# A minibinder on the helical face of an Acidithiobacillus diguanylate cyclase/phosphodiesterase

The binder covers a surface formed by helices from the two ends of the target sequence, which comes from an Acidithiobacillus diguanylate cyclase/phosphodiesterase and may represent just one domain. The surface has a partly hydrophobic middle and charged edges, and the 94-residue binder lays two helices against it.

Target sequence: MIVIHNQRVKSFIGALHSSAPFPALVTEPDAENSCHLGLWLLGEGKLQYGGNAALYRQLQERHARLHALAREAKALYDAGDKKGALQKGMDLERENEKLMALLKQ

Starting binder: MSPERRLRRARRKLDDLPTMLQFSAMYIQKYGREYQEARQNGESEEVVQNLKQQVQAYKRGYANTYAEYQRVKRRVARLEAGGDDDDDDDDDDD

Co-folded model of the target and the binder:
């Protein structure tokens, strides 16, 4: 789960820099519930972390924020604000690092 | 678009491009280190190849941004000298 998720985050940020095709299930409506990490959080992840309500909520919130940042970056990119898009991509990576740190708890 | 607006637009672009180069360079360095660590640690071929592809994507982004930086530098110099601006953007088909 974590390897696939991180590969997609990196591919998304890379597309902002290189104008390569963007990966699917990142910016689409409701992507949080259909991406690999989203599905895991609703299943096995809920069993693993659901006994710690504060941590599980933080995982859900940071995961949702990750997709929101990706949507913001894509919107800036589509509007031609490439510098802003790249800066938002840095915010996206930092948020992903925080999410990964929570998952190690 | 007026000559003054063209020059202001070109100058803003010129001011932004070094920062965009810095962003790409940071990711080249970061994922380059991750790539070497993955190789040293004997991580799967899939993980290693994915990191290599990411480094190459940022290198392409850097190269494209650098070429744009050189083009915009020349355009600003022409506009400041009162020269003609054809709006010669590599994104255009002409």
């Amino acid at each position: 789960m974590i390897v696939i998720h991180n590969q997609r985050v990196k591919s998304f940020i890379g597309a902002l820099h290189s104008s390569a095709p963007f990966p699917a299930l990142v910016t689409e409506p409701d992507a949080e519930n259909s991406c690999h990490l989203g599905l895991w959080l609703l299943g096995e992840g809920k069993l693993q972390y659901g006994g710690n309500a504060a941590l599980y909520r933080q995982l859900q919130e940071r995961h949702a924020r990750l997709h929101a940042l990706a949507r913001e970056a894509k919107a800036l990119y589509d509007a031609g604000d490439k510098k802003g898009a790249l800066q938002k991509g840095m915010d996206l990576e930092r948020e992903n690092e925080k999410l990964m740190a929570l998952l190690k708890q | 678009m007026s000559p003054e607006r063209r020059l202001r637009r070109a100058r803003r672009k010129l001011d932004d491009l070094p920062t965009m180069l810095q962003f790409s360079a940071m990711y080249i360095q970061k994922y380059g280190r991750e790539y070497q660590e993955a190789r040293q640690n004997g991580e799967s071929e899939e993980v290693v190849q994915n990191l290599k592809q990411q480094v190459q994507a940022y290198k392409r982004g850097y190269a494209n941004t650098y070429a744009e930086y050189q083009r915009v530098k020349r355009r600003v110099a022409r506009l400041e000298a009162g020269g003609d601006d054809d709006d010669d953007d590599d994104d255009d088909d002409d």

All structures and binding effects described here are computed, not measured. Each design makes one swap in the template, the best binder so far, and is compared with it.

## Helix 1 and the middle of the site

In terms of predicted binding, Lys30Arg makes the binder inferior to the template. The binder's Lys30 forms salt bridges with target Glu93 and Glu97. Arginine keeps the charge, yet the complex cannot be modelled reliably, so the shape of the side chain may matter too.

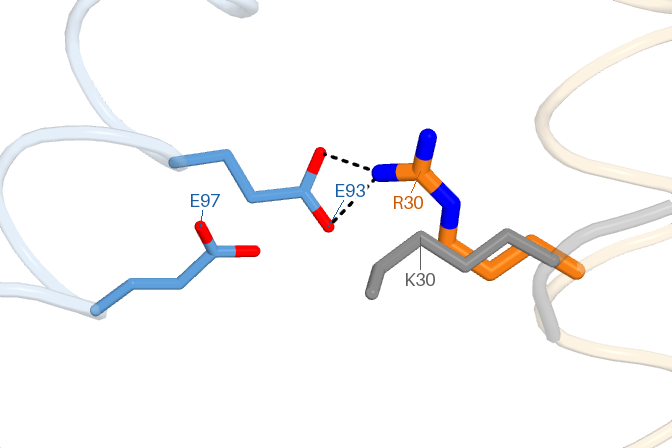
Lys30Arg beside target Glu93 and Glu97, with the old side chain in gray, the new one in orange and target residues in blue. These views use one predicted model apiece and draw its polar contacts as dashes; the text counts only contacts that most of the models share.

The Phe23Gly form is predicted to grip the target less tightly. The binder's Phe23 rests against target Leu86, Gln87 and Met90, whereas the glycine design has no dependable placement. Removing the ring probably leaves this largely hydrophobic patch uncovered.

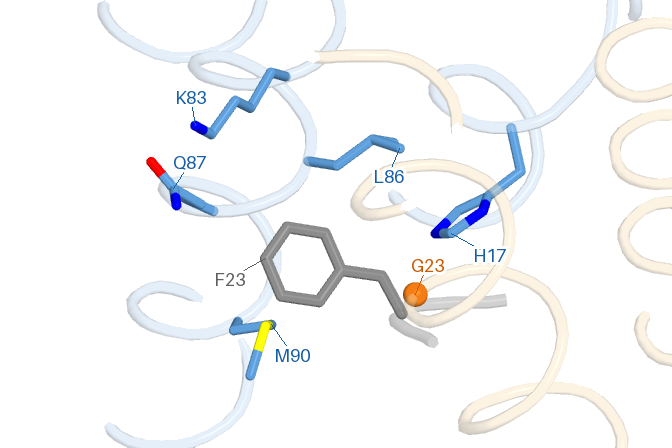
Phe23Gly near target His17, Leu86, Gln87 and Met90.

For the binder carrying Ser24Tyr, the computed association is strongly disfavored relative to the template. The binder's small Ser24 hydrogen-bonds to target His17. With tyrosine the binding geometry becomes uncertain, perhaps because the ring has too little room.

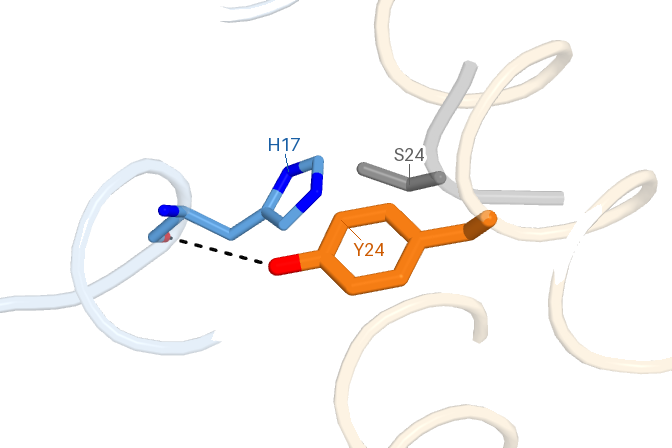
Ser24Tyr beside target His17.

Tyr27Ile leaves the binder about on par with the template in predicted binding, and the template stays. The binder's Tyr27 touches target Ile13, His17, Met90 and Glu93 and hydrogen-bonds to the last of these; isoleucine reaches only Glu93. Binder Tyr58 also loses His17. New contacts, from binder Tyr31 to target Glu93 and binder Leu51 to target Lys10, may compensate.

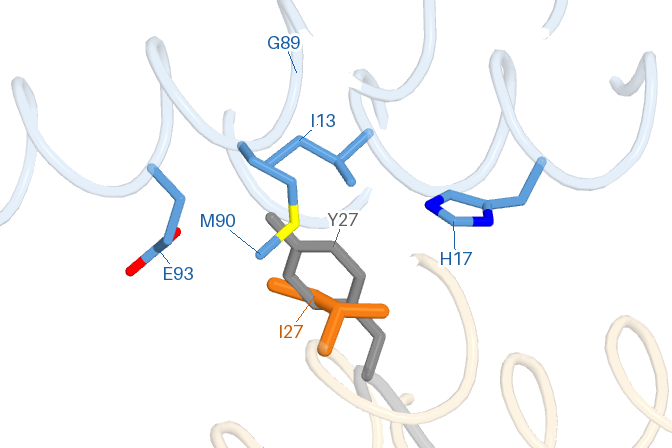
Tyr27Ile among target Ile13, His17, Met90 and Glu93.

## Helix 2 opposite target Gly14 and Ser18

The Ala57Gly form is predicted to grip the target far more tightly, and it becomes the template. The binder's Ala57 grazes target Gly14 and Ser18, while glycine only brushes Ser18. Elsewhere, binder Asp16 comes near the similarly charged target Asp81. These contacts do not explain the gain, though losing the methyl group might let the helices settle together more comfortably.

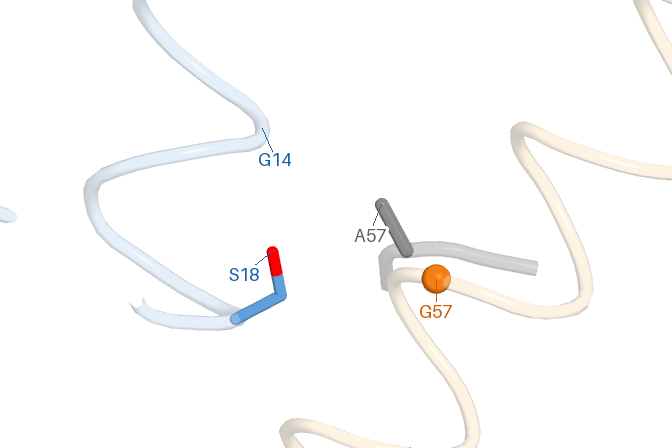
Ala57Gly opposite target Gly14 and Ser18.

## Helix 1 around target Lys83 and Leu86

With Met20Trp, the computed association is heavily disfavored. The binder's flexible Met20 lies along target Lys82, Lys83 and Leu86. The tryptophan design yields no trustworthy complex, suggesting that a large, rigid ring fits poorly here.

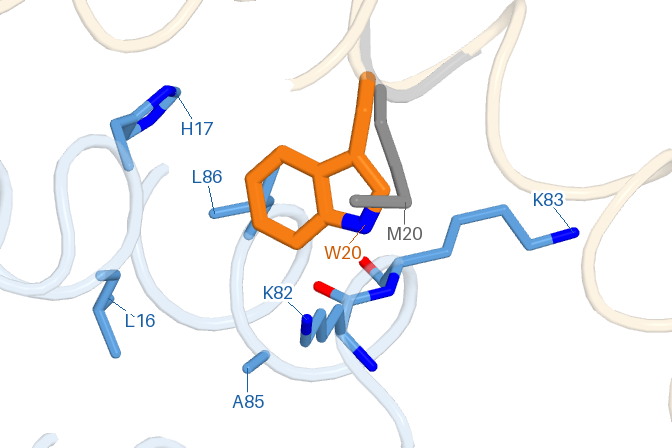
Met20Trp, laid onto the earlier design's pose, near target Lys82, Lys83 and Leu86.

In predicted binding, Phe23Ile makes the binder superior to the template, and the swap is carried forward alongside Gly57. Isoleucine keeps phenylalanine's contacts with target Leu86 and Met90, and touches His17 in place of Gln87. Taken with the glycine design, this suggests that the position needs hydrophobic bulk and that a compact, branched shape suits it better than a ring.

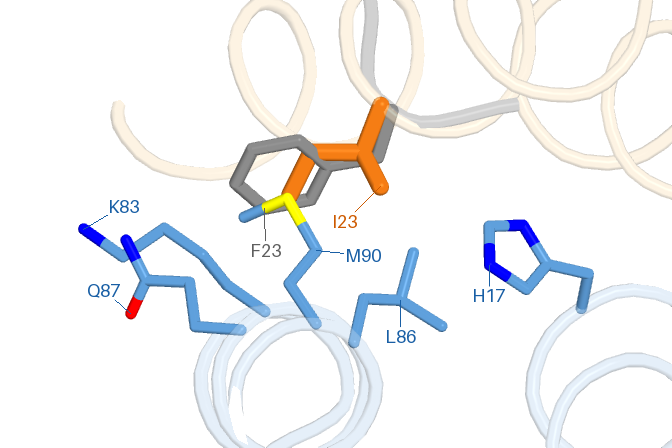
Phe23Ile among target His17, Leu86, Gln87 and Met90.

The Asp16Ile form is expected to hold the target much less tightly. The binder's Asp16 makes a salt bridge with target Lys83, which isoleucine cannot do, and the new design has no reliable docking position. That bridge appears to be worth more than any relief from repulsion by target Asp81.

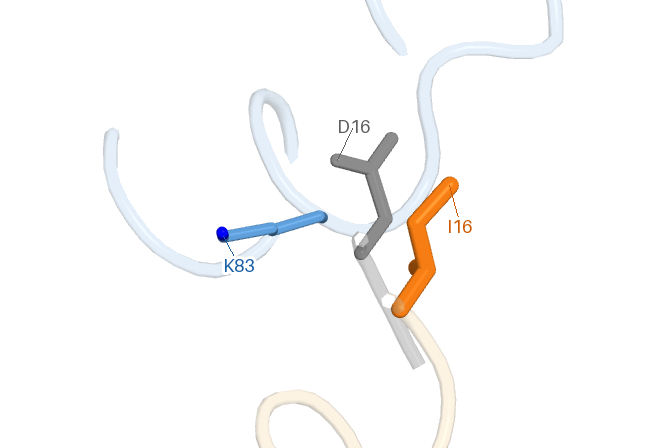
Asp16Ile beside target Lys83.

## Helix 2 along the target's N-terminal helix

For the binder carrying Gln54Glu, the modelled association is far less favorable than the template's. In this template, binder Gln54 only skims target Lys10. Glutamate lies against that lysine and hydrogen-bonds to target Ser11, while binder Lys30 regains a salt bridge to target Glu97 that the template lacks. These apparently helpful contacts leave the loss unexplained.

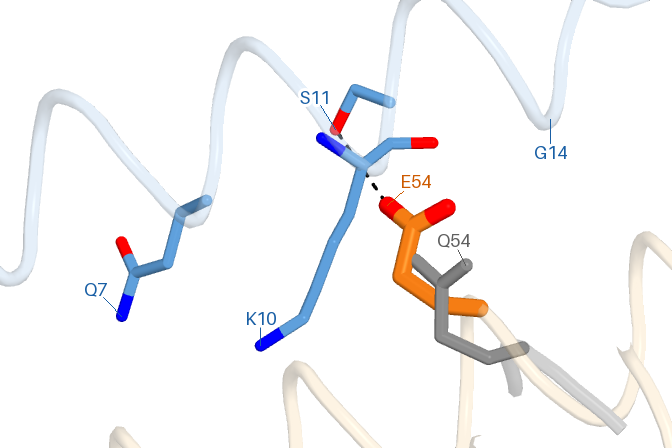
Gln54Glu near target Gln7, Lys10, Ser11 and Gly14.

Gly61Thr makes the binder inferior in predicted binding. The binder's Gly61 is just within reach of target His17 and Ser18, and threonine presses against His17. Although some contacts form elsewhere, binder Tyr27 loses its hydrogen bond to target Glu93, and binder Tyr58 loses its bond to the backbone of target Gly14. The added bulk may nudge the helices out of alignment.

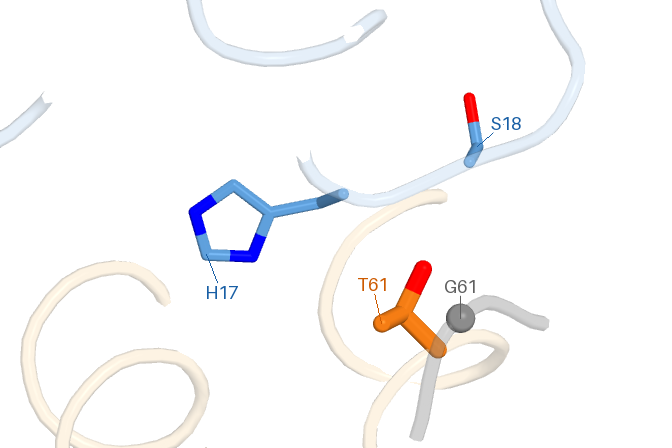
Gly61Thr opposite target His17 and Ser18.

## Binder position 20 and target Lys82, Lys83 and Leu86

The Met20Tyr form is predicted to grip far less tightly. Methionine's contacts with target Lys82, Lys83 and Leu86 give way to a complex too uncertain to interpret. As with tryptophan, an aromatic ring seems a poor match for this space.

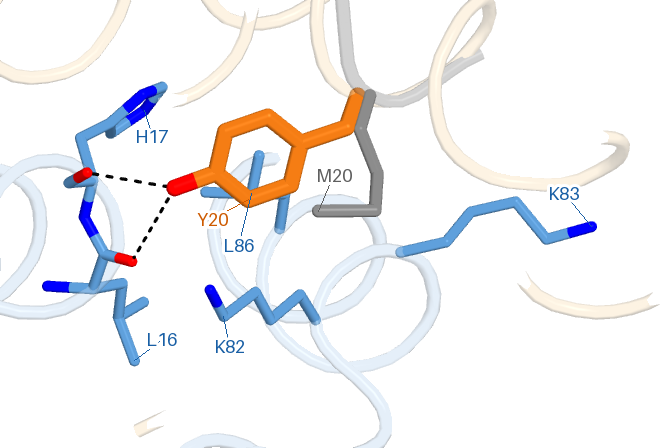
Met20Tyr near target Lys82, Lys83 and Leu86.

With Met20Glu, the computed association is roughly on par with the template's, and methionine is retained. Glutamate touches the same target residues and adds a hydrogen bond to the backbone of Lys83. That bond and a negative charge near the lysines may offset the lost hydrophobic character.

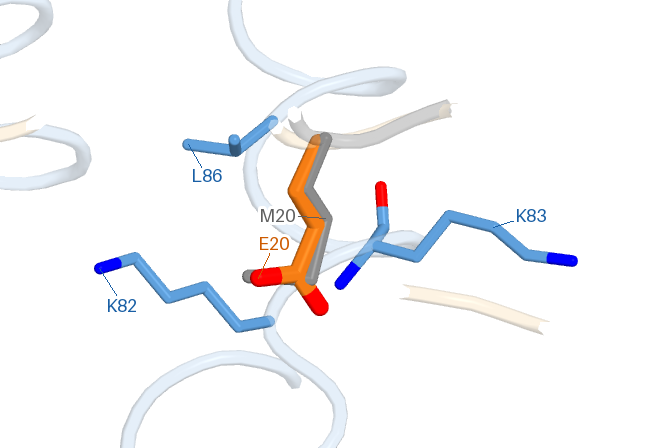
Met20Glu against target Lys82, Lys83 and Leu86.

Met20Gln leaves the binder far inferior to the template in predicted binding. Glutamine also keeps methionine's neighbors, and contacts appear from binder Lys30 to target Glu97 and binder Asn50 to target Gln7, so lost contacts are not the explanation. Glutamine may fall short because it offers neither methionine's hydrophobicity nor glutamate's charge.

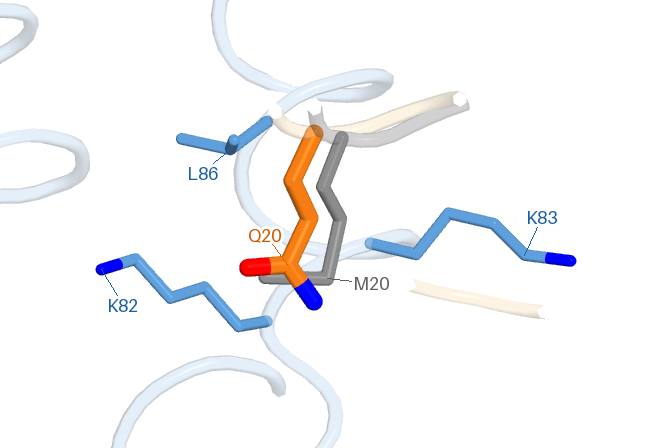
Met20Gln against target Lys82, Lys83 and Leu86.

## The side of the site around target Glu93 and Lys10

The Tyr27Arg form is expected to bind much less tightly. Arginine keeps tyrosine's contacts with target Ile13, His17, Met90 and Glu93, forms a salt bridge with Glu93 and hydrogen-bonds to the backbone of target Gly89. However, binder Ile23 loses touch with His17. The cost of placing a charge in partly hydrophobic surroundings may outweigh the new bonds.

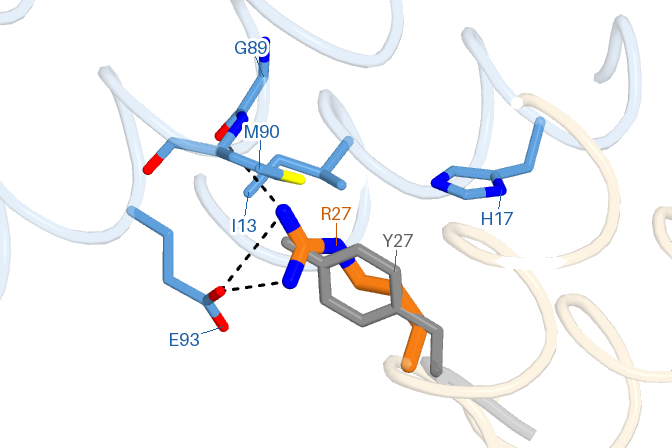
Tyr27Arg among target Ile13, His17, Gly89, Met90 and Glu93.

For the binder carrying Tyr27Glu, the modelled association is disfavored. Of tyrosine's contacts, glutamate keeps only target His17, and it puts a negative charge near target Glu93. Binder Ile23 again loses His17, and binder Tyr58 loses its hydrogen bond to target Gly14. Since isoleucine was tolerated in an earlier template and neither charge is here, the position seems to prefer an uncharged, hydrophobic side chain.

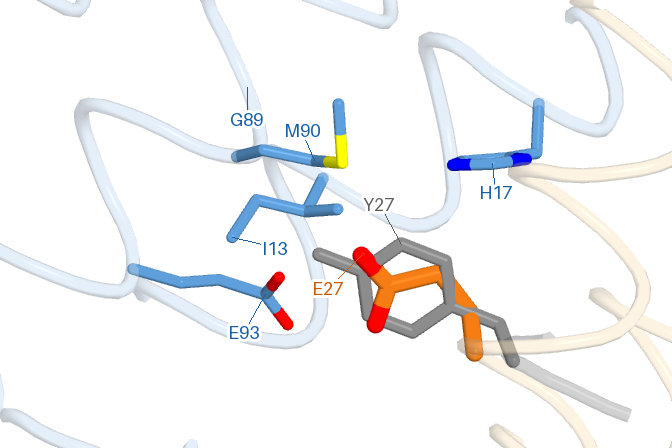
Tyr27Glu near target Ile13, His17, Met90 and Glu93.

In terms of predicted binding, Gln54Leu makes the binder inferior to the template. Leucine sits more fully against target Lys10 than glutamine does, with no other change in contacts. As with glutamate, closer contact brings no benefit, and the reason is unclear.

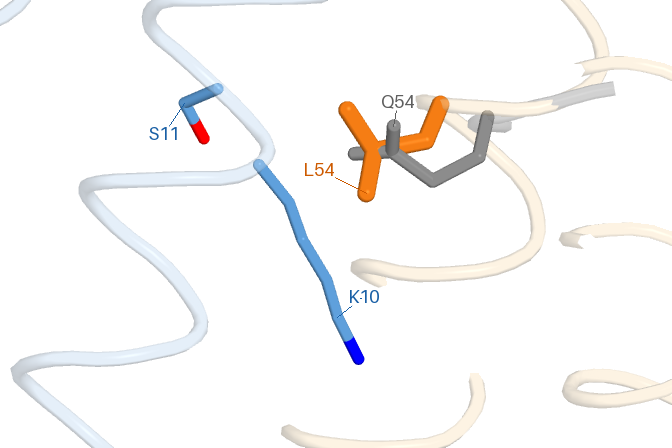
Gln54Leu near target Lys10 and Ser11.

The Tyr31Arg form is predicted to grip the target more tightly, and it becomes the template. Like the tyrosine, arginine lies against target Lys10, now with a like charge, but it also forms a salt bridge with target Glu93. Binder Lys30 regains target Glu97, and the hydrogen bond from binder Tyr27 moves from Glu93 to the backbone of target Gly89. These salt bridges plausibly outweigh the repulsion from Lys10 and that between binder Glu34 and target Glu93.

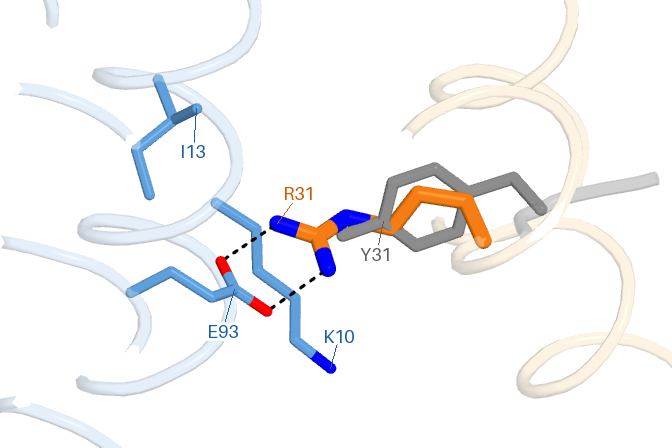
Tyr31Arg near target Lys10, Ile13 and Glu93.

## The whole interface

The best design overall carries Phe23Ile/Tyr31Arg/Ala57Gly. Its interface is modelled with confidence, and its predicted binding is far better than that of the starting binder.

Final binder: MSPERRLRRARRKLDDLPTMLQISAMYIQKRGREYQEARQNGESEEVVQNLKQQVQGYKRGYANTYAEYQRVKRRVARLEAGGDDDDDDDDDDD

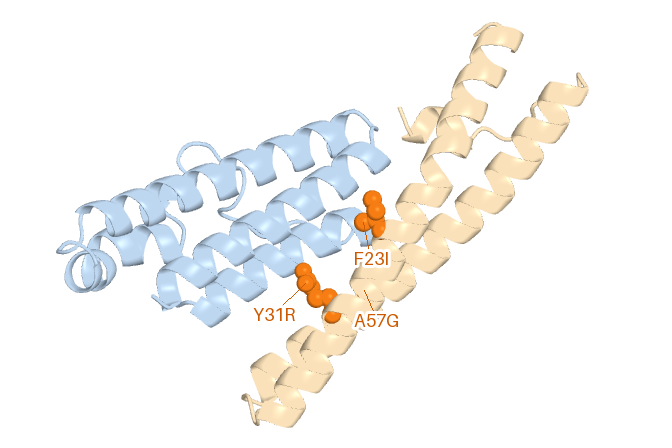
The final complex, with the target in pale blue, the binder in pale orange and the side chains that differ from the start as orange spheres.

In the middle of the site, the predictions favor hydrophobic cover for target Ile13, His17, Leu86 and Met90, supplied by binder Ile23 and Tyr27, with a small Ser24 hydrogen-bonding to His17. Binder position 20 suits methionine or glutamate. At the edges, they favor complementary charges: binder Asp16 for target Lys83, binder Lys30 for target Glu93 and Glu97, and binder Arg31 for Glu93. On helix 2, they favor glycine at positions 57 and 61 and glutamine at 54, with Tyr58 bonded to the backbone of target Gly14.

The predictions argue against aromatic rings at binder positions 20 and 24, glutamine at 20, an empty position 23, a charge at 27, loss of the acid at 16, arginine at 30, glutamate or leucine at 54, and added bulk at 61. Extra contacts alone are a poor guide here, since several designs gain them and are still predicted to bind more weakly.